Interviewer: A tryptophan sits in a loop of our target, a peptidyl-prolyl cis-trans isomerase from Marinilabiliales, where an antibody Fv meets it.

The target is: MKKKNKKQGGSSGQNRKTSEDFLEKNLKKPEINVTESGLQYEIIKEGDGALPDPDGYVKVHQRAMLVGGKTLDDTYKNNEPMEFRLKETIEGYQEGLLMMKTGSRYKFYIPPELAWGKRGSGGRIGPNAVVIFDVSLLECW

The starting Fv, numbered sequentially along each chain, is: VH: QVQLVQSGAEVKKPGSSVKVSCKASGGNFKRYEISWVRQAPGQGLEWMGGIVPLLGTANYAQKFQGRVTITADESTSTAYMELSSLRSEDTAVYYCARGGHMSAENGFNYWGRGTLVTVSS VL: DIQMTQSPSTLSASVGDRVTITCRASEGISKYLAWYQQKPGKAPKLLIYKASTLQSGVPSRFSGSRSGTEFTLTISSLQPDDFATYYCQQLYENPLTFGGGTKVEIK

Co-folded model of the target and the binder:
């Protein structure tokens, strides 16, 4: 149920319902797994390397998207992988990366509570949006 | 290794504008939030707004809406904050600060040294 | 806007004392609260984020906790280096508001 007293038809209210509907339908797909936190994911390819250290770094290819298919970021397009410290990213992506052996490719469907929540980010990510990360874990250390 | 290097101190007259720069090192510039926080002499910290260059337009605190413009230039890894219609109450140190990867929820772990802007007649 | 009410505004303590600083949010902010230390003439330094996670390189005498909308920064045994002003900040919803600060003075 949407939060009581939210304005009907507003960006925040629309995104919350869309996100809830999406996640409910997505979880019905046989390839989709869910963690205790509510993070949904699909294993596209399982690697055989080390798992990341919670205090460590990763090197990834990532494609970040919204539910409607809008692409926010795509390192695969120009073959420009990126490195970052695990603890510097959103909670859901951090949880997801910790489950990946090096060499894996997973797709994460991150509930707003584990992403940008009510805050959102500028004009690209509205409040209460699900974000989707298609990620290949190339290295960790 | 991440450094945020800010432009130098400025003295401005009321009614004018100031544009402060913040050059970031350490890579992935477009994927980190850069926020602007000011501190008037003897006062607390005040968040003005922020931007994740990859994710679109800046967000602003309502108090500054209409007077502040926050932008970023990916080719130079530099964020800018421009404050217009300056008043004496805008005298403050202006900091840029970096949040997390595509998020500020982890707090601001890197800060510039600050830029003193003095507004006086 | 979410108001962050920080108390006390000033605190005097001796080296070795346990120091507690409190922030109360005007509405629910989940765990999205950070604590900063600021010394005169310097930029703030992140101590704690997500209410209780210690930032890398910060001494273990610093800790944070949450009870509902009340958040606490604790310094278990005050050291001479800890004499500074401390700020909380909520990171749940724009604008990312700060508390008014707590100046910790050595007695």

What surrounds that tryptophan?

Designer: Target W116 shares its loop with K118 and R119. The site also offers hydrophobic M82 and F84 and acidic D73 and E88. Nothing here has been made or assayed; all structures and binding effects are predictions.

Interviewer: What comes of the first step, heavy-chain L55F/H101Y?

Designer: The modelled interface improves, and both swaps stay. In CDR-H3, tyrosine reaches further than histidine, hydrogen-bonding to target Q62 and packing against Y93 and F133. In CDR-H2, F55 trades target L72 and I125 for S121 and R124. Either swap could be responsible.

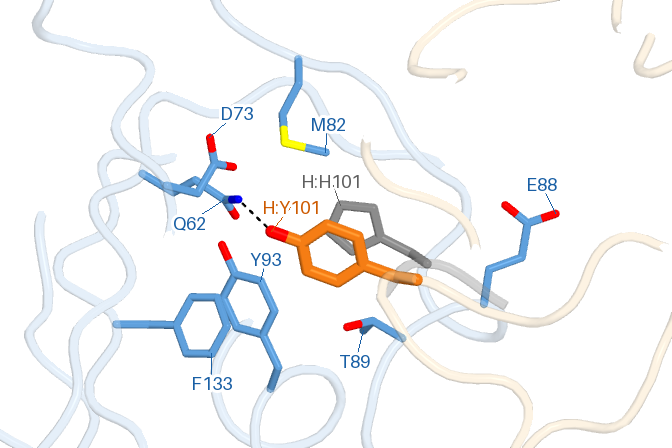
Heavy-chain H101Y near target Q62, Y93 and F133, with the old side chain gray, the new orange and target residues blue. Each close-up shows one of several predicted models, with close polar atoms joined by dashes; the description keeps to bonds found in a majority of the models.

Interviewer: And heavy-chain N28L/R98Q?

Designer: The modelled interface deteriorates, so both are dropped. In CDR-H1, leucine loses asparagine's contacts with target M82 and the E83 backbone. At the base of CDR-H3, neutral glutamine cannot keep arginine's salt bridge to target E88.

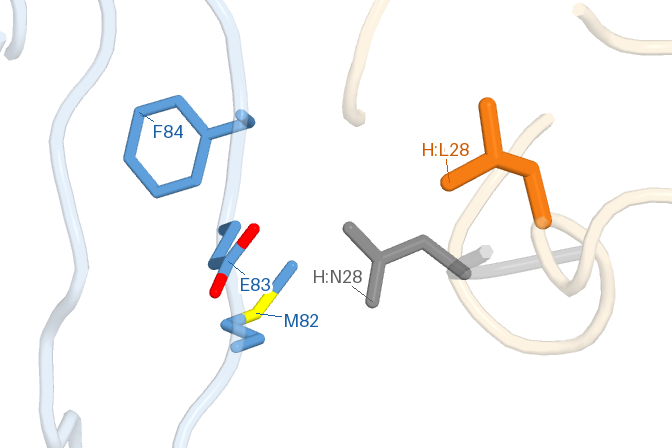
Heavy-chain N28L beside target M82, E83 and F84.

Interviewer: What about heavy-chain R31Y/T57I?

Designer: This pair makes the modelled interface deteriorate and is discarded. Tyrosine in CDR-H1 still lies against target D73 and M82, but the salt bridge to D73 becomes a hydrogen bond, probably a poorer match for an acid. Either residue at CDR-H2 position 57 only grazes target G122.

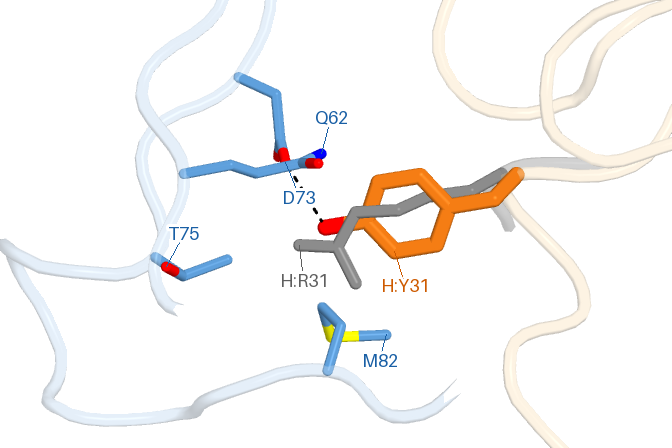
Heavy-chain R31Y beside target D73 and M82.

Interviewer: Heavy-chain E105H/N106Y, in CDR-H3?

Designer: With these the modelled interface improves, and they join the best design so far. Y106 packs against target E88, replacing asparagine's hydrogen bonds to the K87 and T89 backbone. Position 105 makes little contact either way, though removing a negative charge near an acidic surface may help.

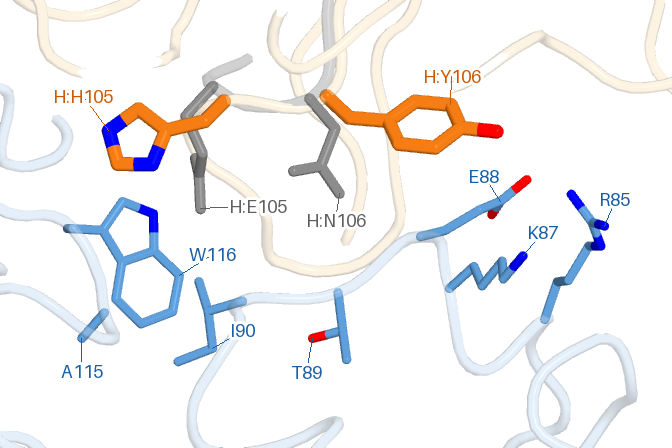
Heavy-chain E105H/N106Y near target E88, T89 and W116.

Interviewer: How does heavy-chain L54N/Y101R fare?

Designer: The modelled interface deteriorates sharply, and neither stays. Arginine abandons target Q62 and F84 for K87, E88 and T89, suggesting it suits the tyrosine's largely hydrophobic spot poorly. In CDR-H2, N54 exchanges packing on target D73 for a hydrogen bond to the L72 backbone.

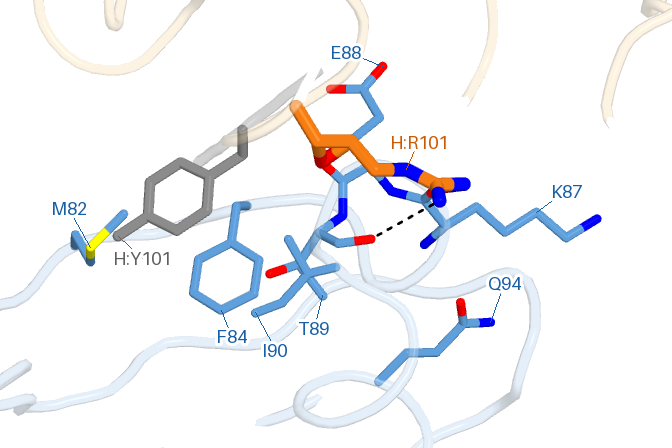
Heavy-chain Y101R near target F84, K87, E88 and T89.

Interviewer: Suppose heavy-chain S103R comes with light-chain Y32F?

Designer: The modelled interface deteriorates greatly, ruling the pair out. The small CDR-H3 serine hydrogen-bonds to the target's E88 backbone, while arginine finds no firm partner. In CDR-L1, phenylalanine lacks the hydroxyl that bonds to target E91.

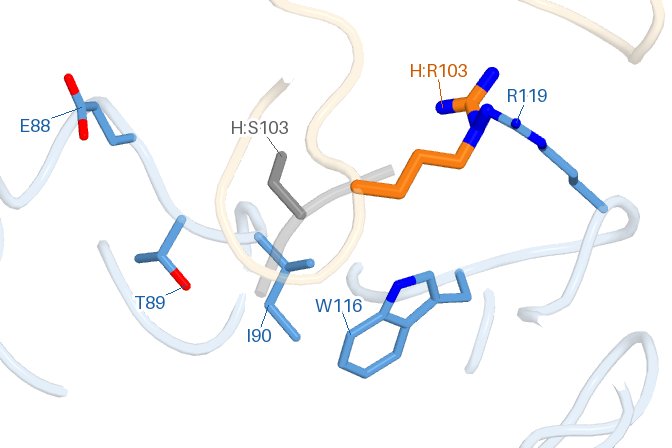
Heavy-chain S103R near target E88, W116 and R119.

Interviewer: What follows from heavy-chain G100P/M102L?

Designer: The modelled interface improves, so both CDR-H3 swaps are carried forward. Proline packs against target E88, which glycine only brushes, and may stiffen the loop. Leucine keeps methionine's contacts with target W116 and F133 and adds packing on T89 and Y93, so its branched shape plausibly fits well. Heavy-chain K30 and R31 also gain salt bridges to target E80.

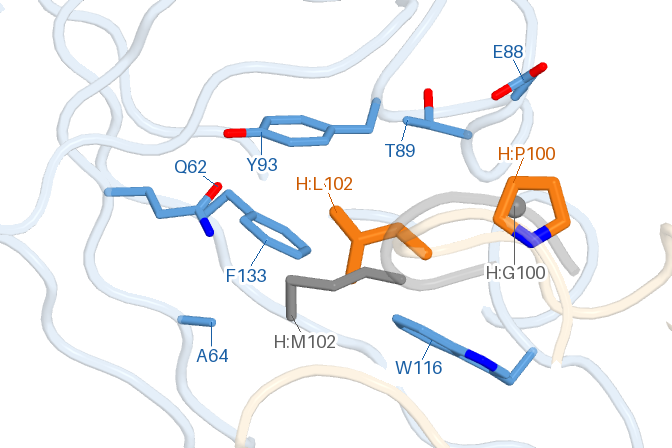
Heavy-chain G100P/M102L among target E88, Y93, W116 and F133.

Interviewer: And reversing the first step, with heavy-chain F55L/Y101H?

Designer: The modelled interface deteriorates, so the aromatic pair remains. Histidine keeps target M82 and F84 but misses Q62. Leucine loses target I125, which F55 now touches. The antibody also shifts position, making the cause harder to assign.

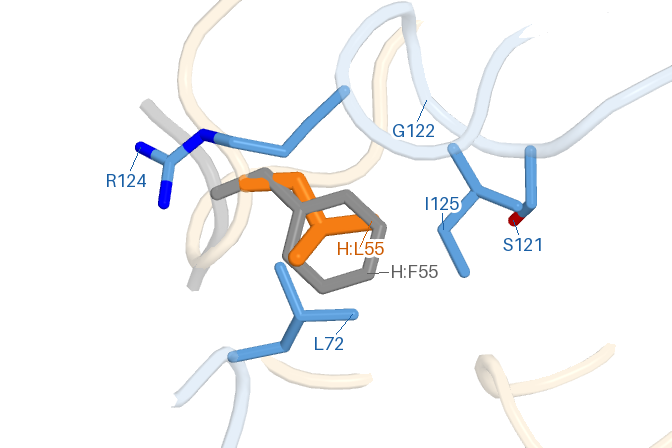
Heavy-chain F55L near target L72, R124 and I125.

Interviewer: What does heavy-chain R31Y/T57I do on the best design so far?

Designer: Here the modelled interface deteriorates steeply, and the pair is set aside. There is apparently more to lose now: R31 bridges both target D73 and E80, and T57 hydrogen-bonds to the G122 backbone. Tyrosine lacks the charge, and isoleucine the hydroxyl.

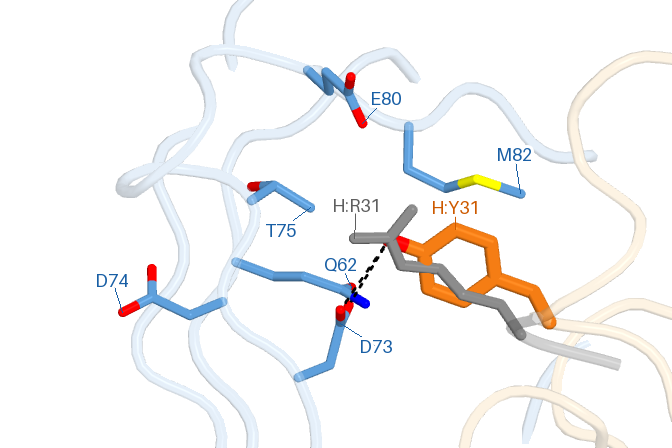
Heavy-chain R31Y near target D73, E80 and M82.

Interviewer: How about heavy-chain N59H/Y101S?

Designer: The modelled interface deteriorates severely; neither is kept. Serine seems too short to reach target Q62, M82 or F84. In CDR-H2, H59 settles against target G123, which asparagine only skims, without rescuing the pair.

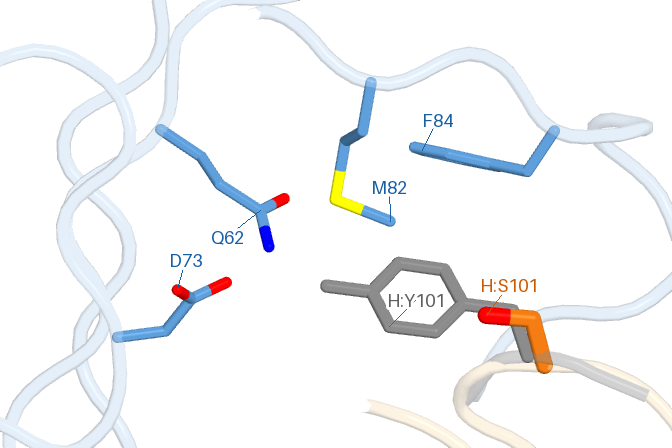
Heavy-chain Y101S near target Q62, M82 and F84.

Interviewer: Heavy-chain N28P/P100N?

Designer: We pass over these, as the modelled interface deteriorates. P28 loses target M82, and N100 loses target E88. Heavy-chain Y101 also leaves target M82 and F84, consistent with P100 helping to position its neighbour.

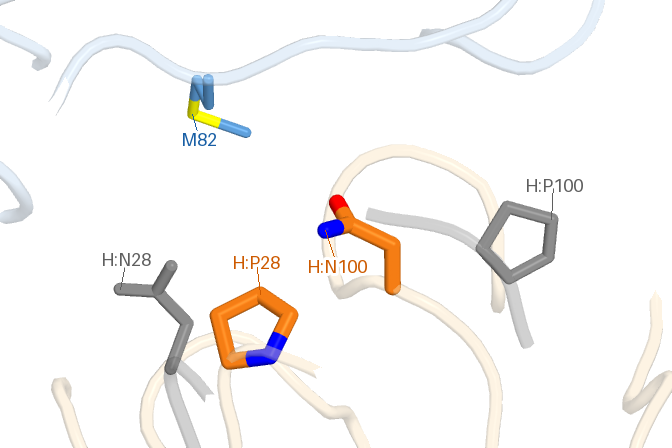
Heavy-chain N28P/P100N near target M82, with the old binder laid onto the new pose.

Interviewer: What happens with heavy-chain N28S/S103A?

Designer: The modelled interface deteriorates, and both are left behind. Serine at 28, like leucine and proline, loses target M82. That is the likelier cause, since position 103 now hardly meets the target as either serine or alanine.

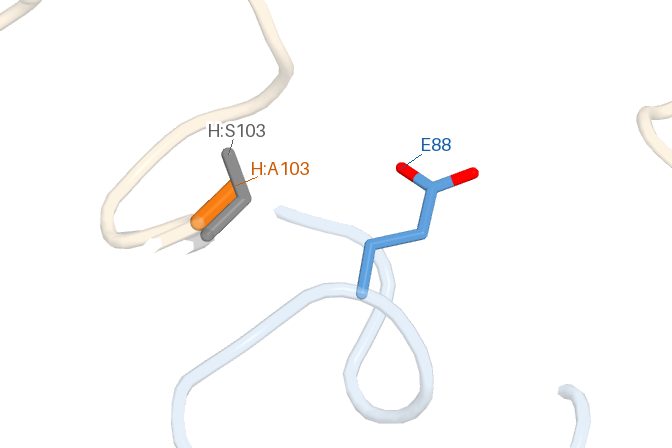
Heavy-chain S103A beside target E88.

Interviewer: And heavy-chain L54I with light-chain L96F?

Designer: The modelled interface is essentially unchanged, so the leucines stay. I54 still packs against target D73, and F96, in CDR-L3, against target R119. Both positions appear to tolerate another hydrophobic shape.

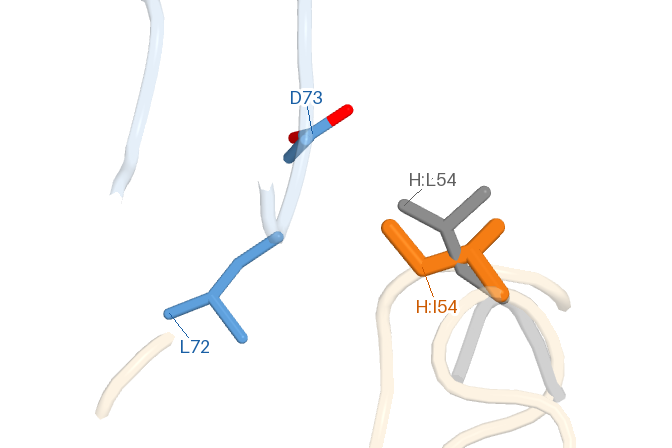
Heavy-chain L54I beside target L72 and D73.

Interviewer: Where does heavy-chain N59Y/A104W lead?

Designer: The modelled interface deteriorates markedly, and the pair goes. Tryptophan in CDR-H3 keeps alanine's contacts with target W116 and R119 and adds S121, while Y59 packs against G122. However, heavy-chain E33 and T57 lose their hydrogen bonds to that target loop, perhaps because the large rings crowd it.

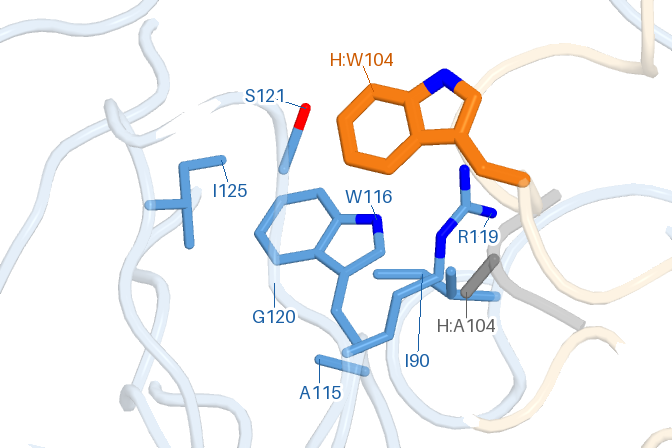
Heavy-chain A104W near target W116, R119 and S121.

Interviewer: What of heavy-chain Y106F with light-chain Y92A?

Designer: The modelled interface holds about level, and neither is adopted. F106 still packs against target E88, so the hydroxyl looks dispensable. In CDR-L3, A92 loses packing on target K118 but keeps the backbone hydrogen bond to R119, which needs no ring.

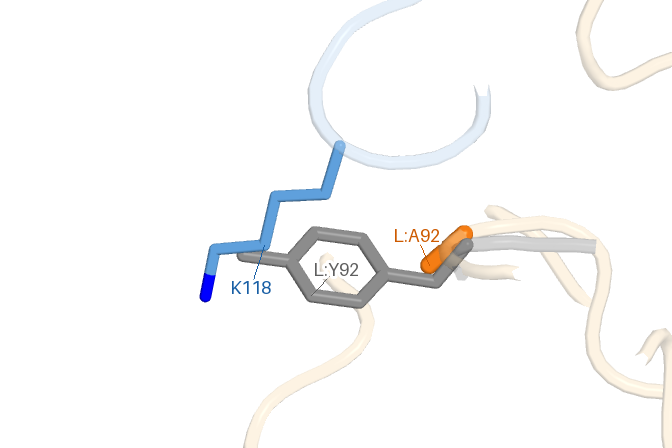
Light-chain Y92A beside target K118.

Interviewer: And heavy-chain F55M/Y101I?

Designer: Under these swaps the modelled interface deteriorates, so they are dropped. Isoleucine packs against target M82 and F84 but cannot hydrogen-bond to Q62. Methionine gains backbone bonds to target G123 and R124 while losing packing on L72, G122 and R124.

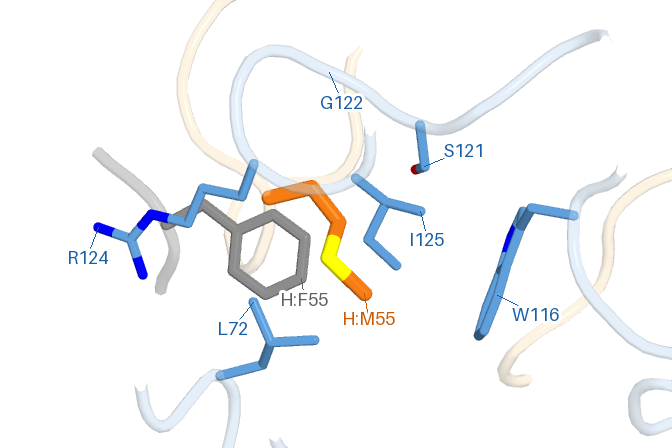
Heavy-chain F55M near target L72, S121, R124 and I125.

Interviewer: Which design comes out best overall?

Designer: The one with heavy-chain L55F/G100P/H101Y/M102L/E105H/N106Y. Its modelled interface improves greatly on the start, and the prediction is confident.

Its sequence is: VH: QVQLVQSGAEVKKPGSSVKVSCKASGGNFKRYEISWVRQAPGQGLEWMGGIVPLFGTANYAQKFQGRVTITADESTSTAYMELSSLRSEDTAVYYCARGPYLSAHYGFNYWGRGTLVTVSS VL: DIQMTQSPSTLSASVGDRVTITCRASEGISKYLAWYQQKPGKAPKLLIYKASTLQSGVPSRFSGSRSGTEFTLTISSLQPDDFATYYCQQLYENPLTFGGGTKVEIK

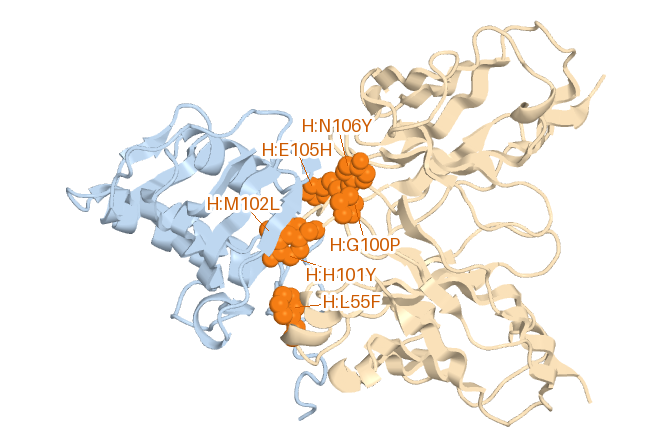
The final complex, with the target pale blue, the binder pale orange and side chains that differ from the start as orange spheres.

Interviewer: What does this target want from a binder?

Designer: Swaps come in pairs, so individual preferences are inferences. In heavy-chain CDR-H3, the predictions favor tyrosine at 101, combining packing on target M82 and F84 with a hydrogen bond to Q62. They favor leucine at 102 against target Y93, W116 and F133, and proline at 100 and an aromatic ring at 106 against target E88.

Elsewhere on the heavy chain, they favor N28 by target M82, positive R31 facing target D73 and E80, and F55 and T57 along the target's glycine-rich loop. Heavy-chain E33 and the light-chain CDR-L3 backbone hold target R119, while light-chain positions 92 and 96 look tolerant.

The predictions argue against giving up those salt bridges and side-chain hydrogen bonds, replacing the tyrosine at heavy-chain 101, or adding bulk at heavy-chain 59, 103 and 104.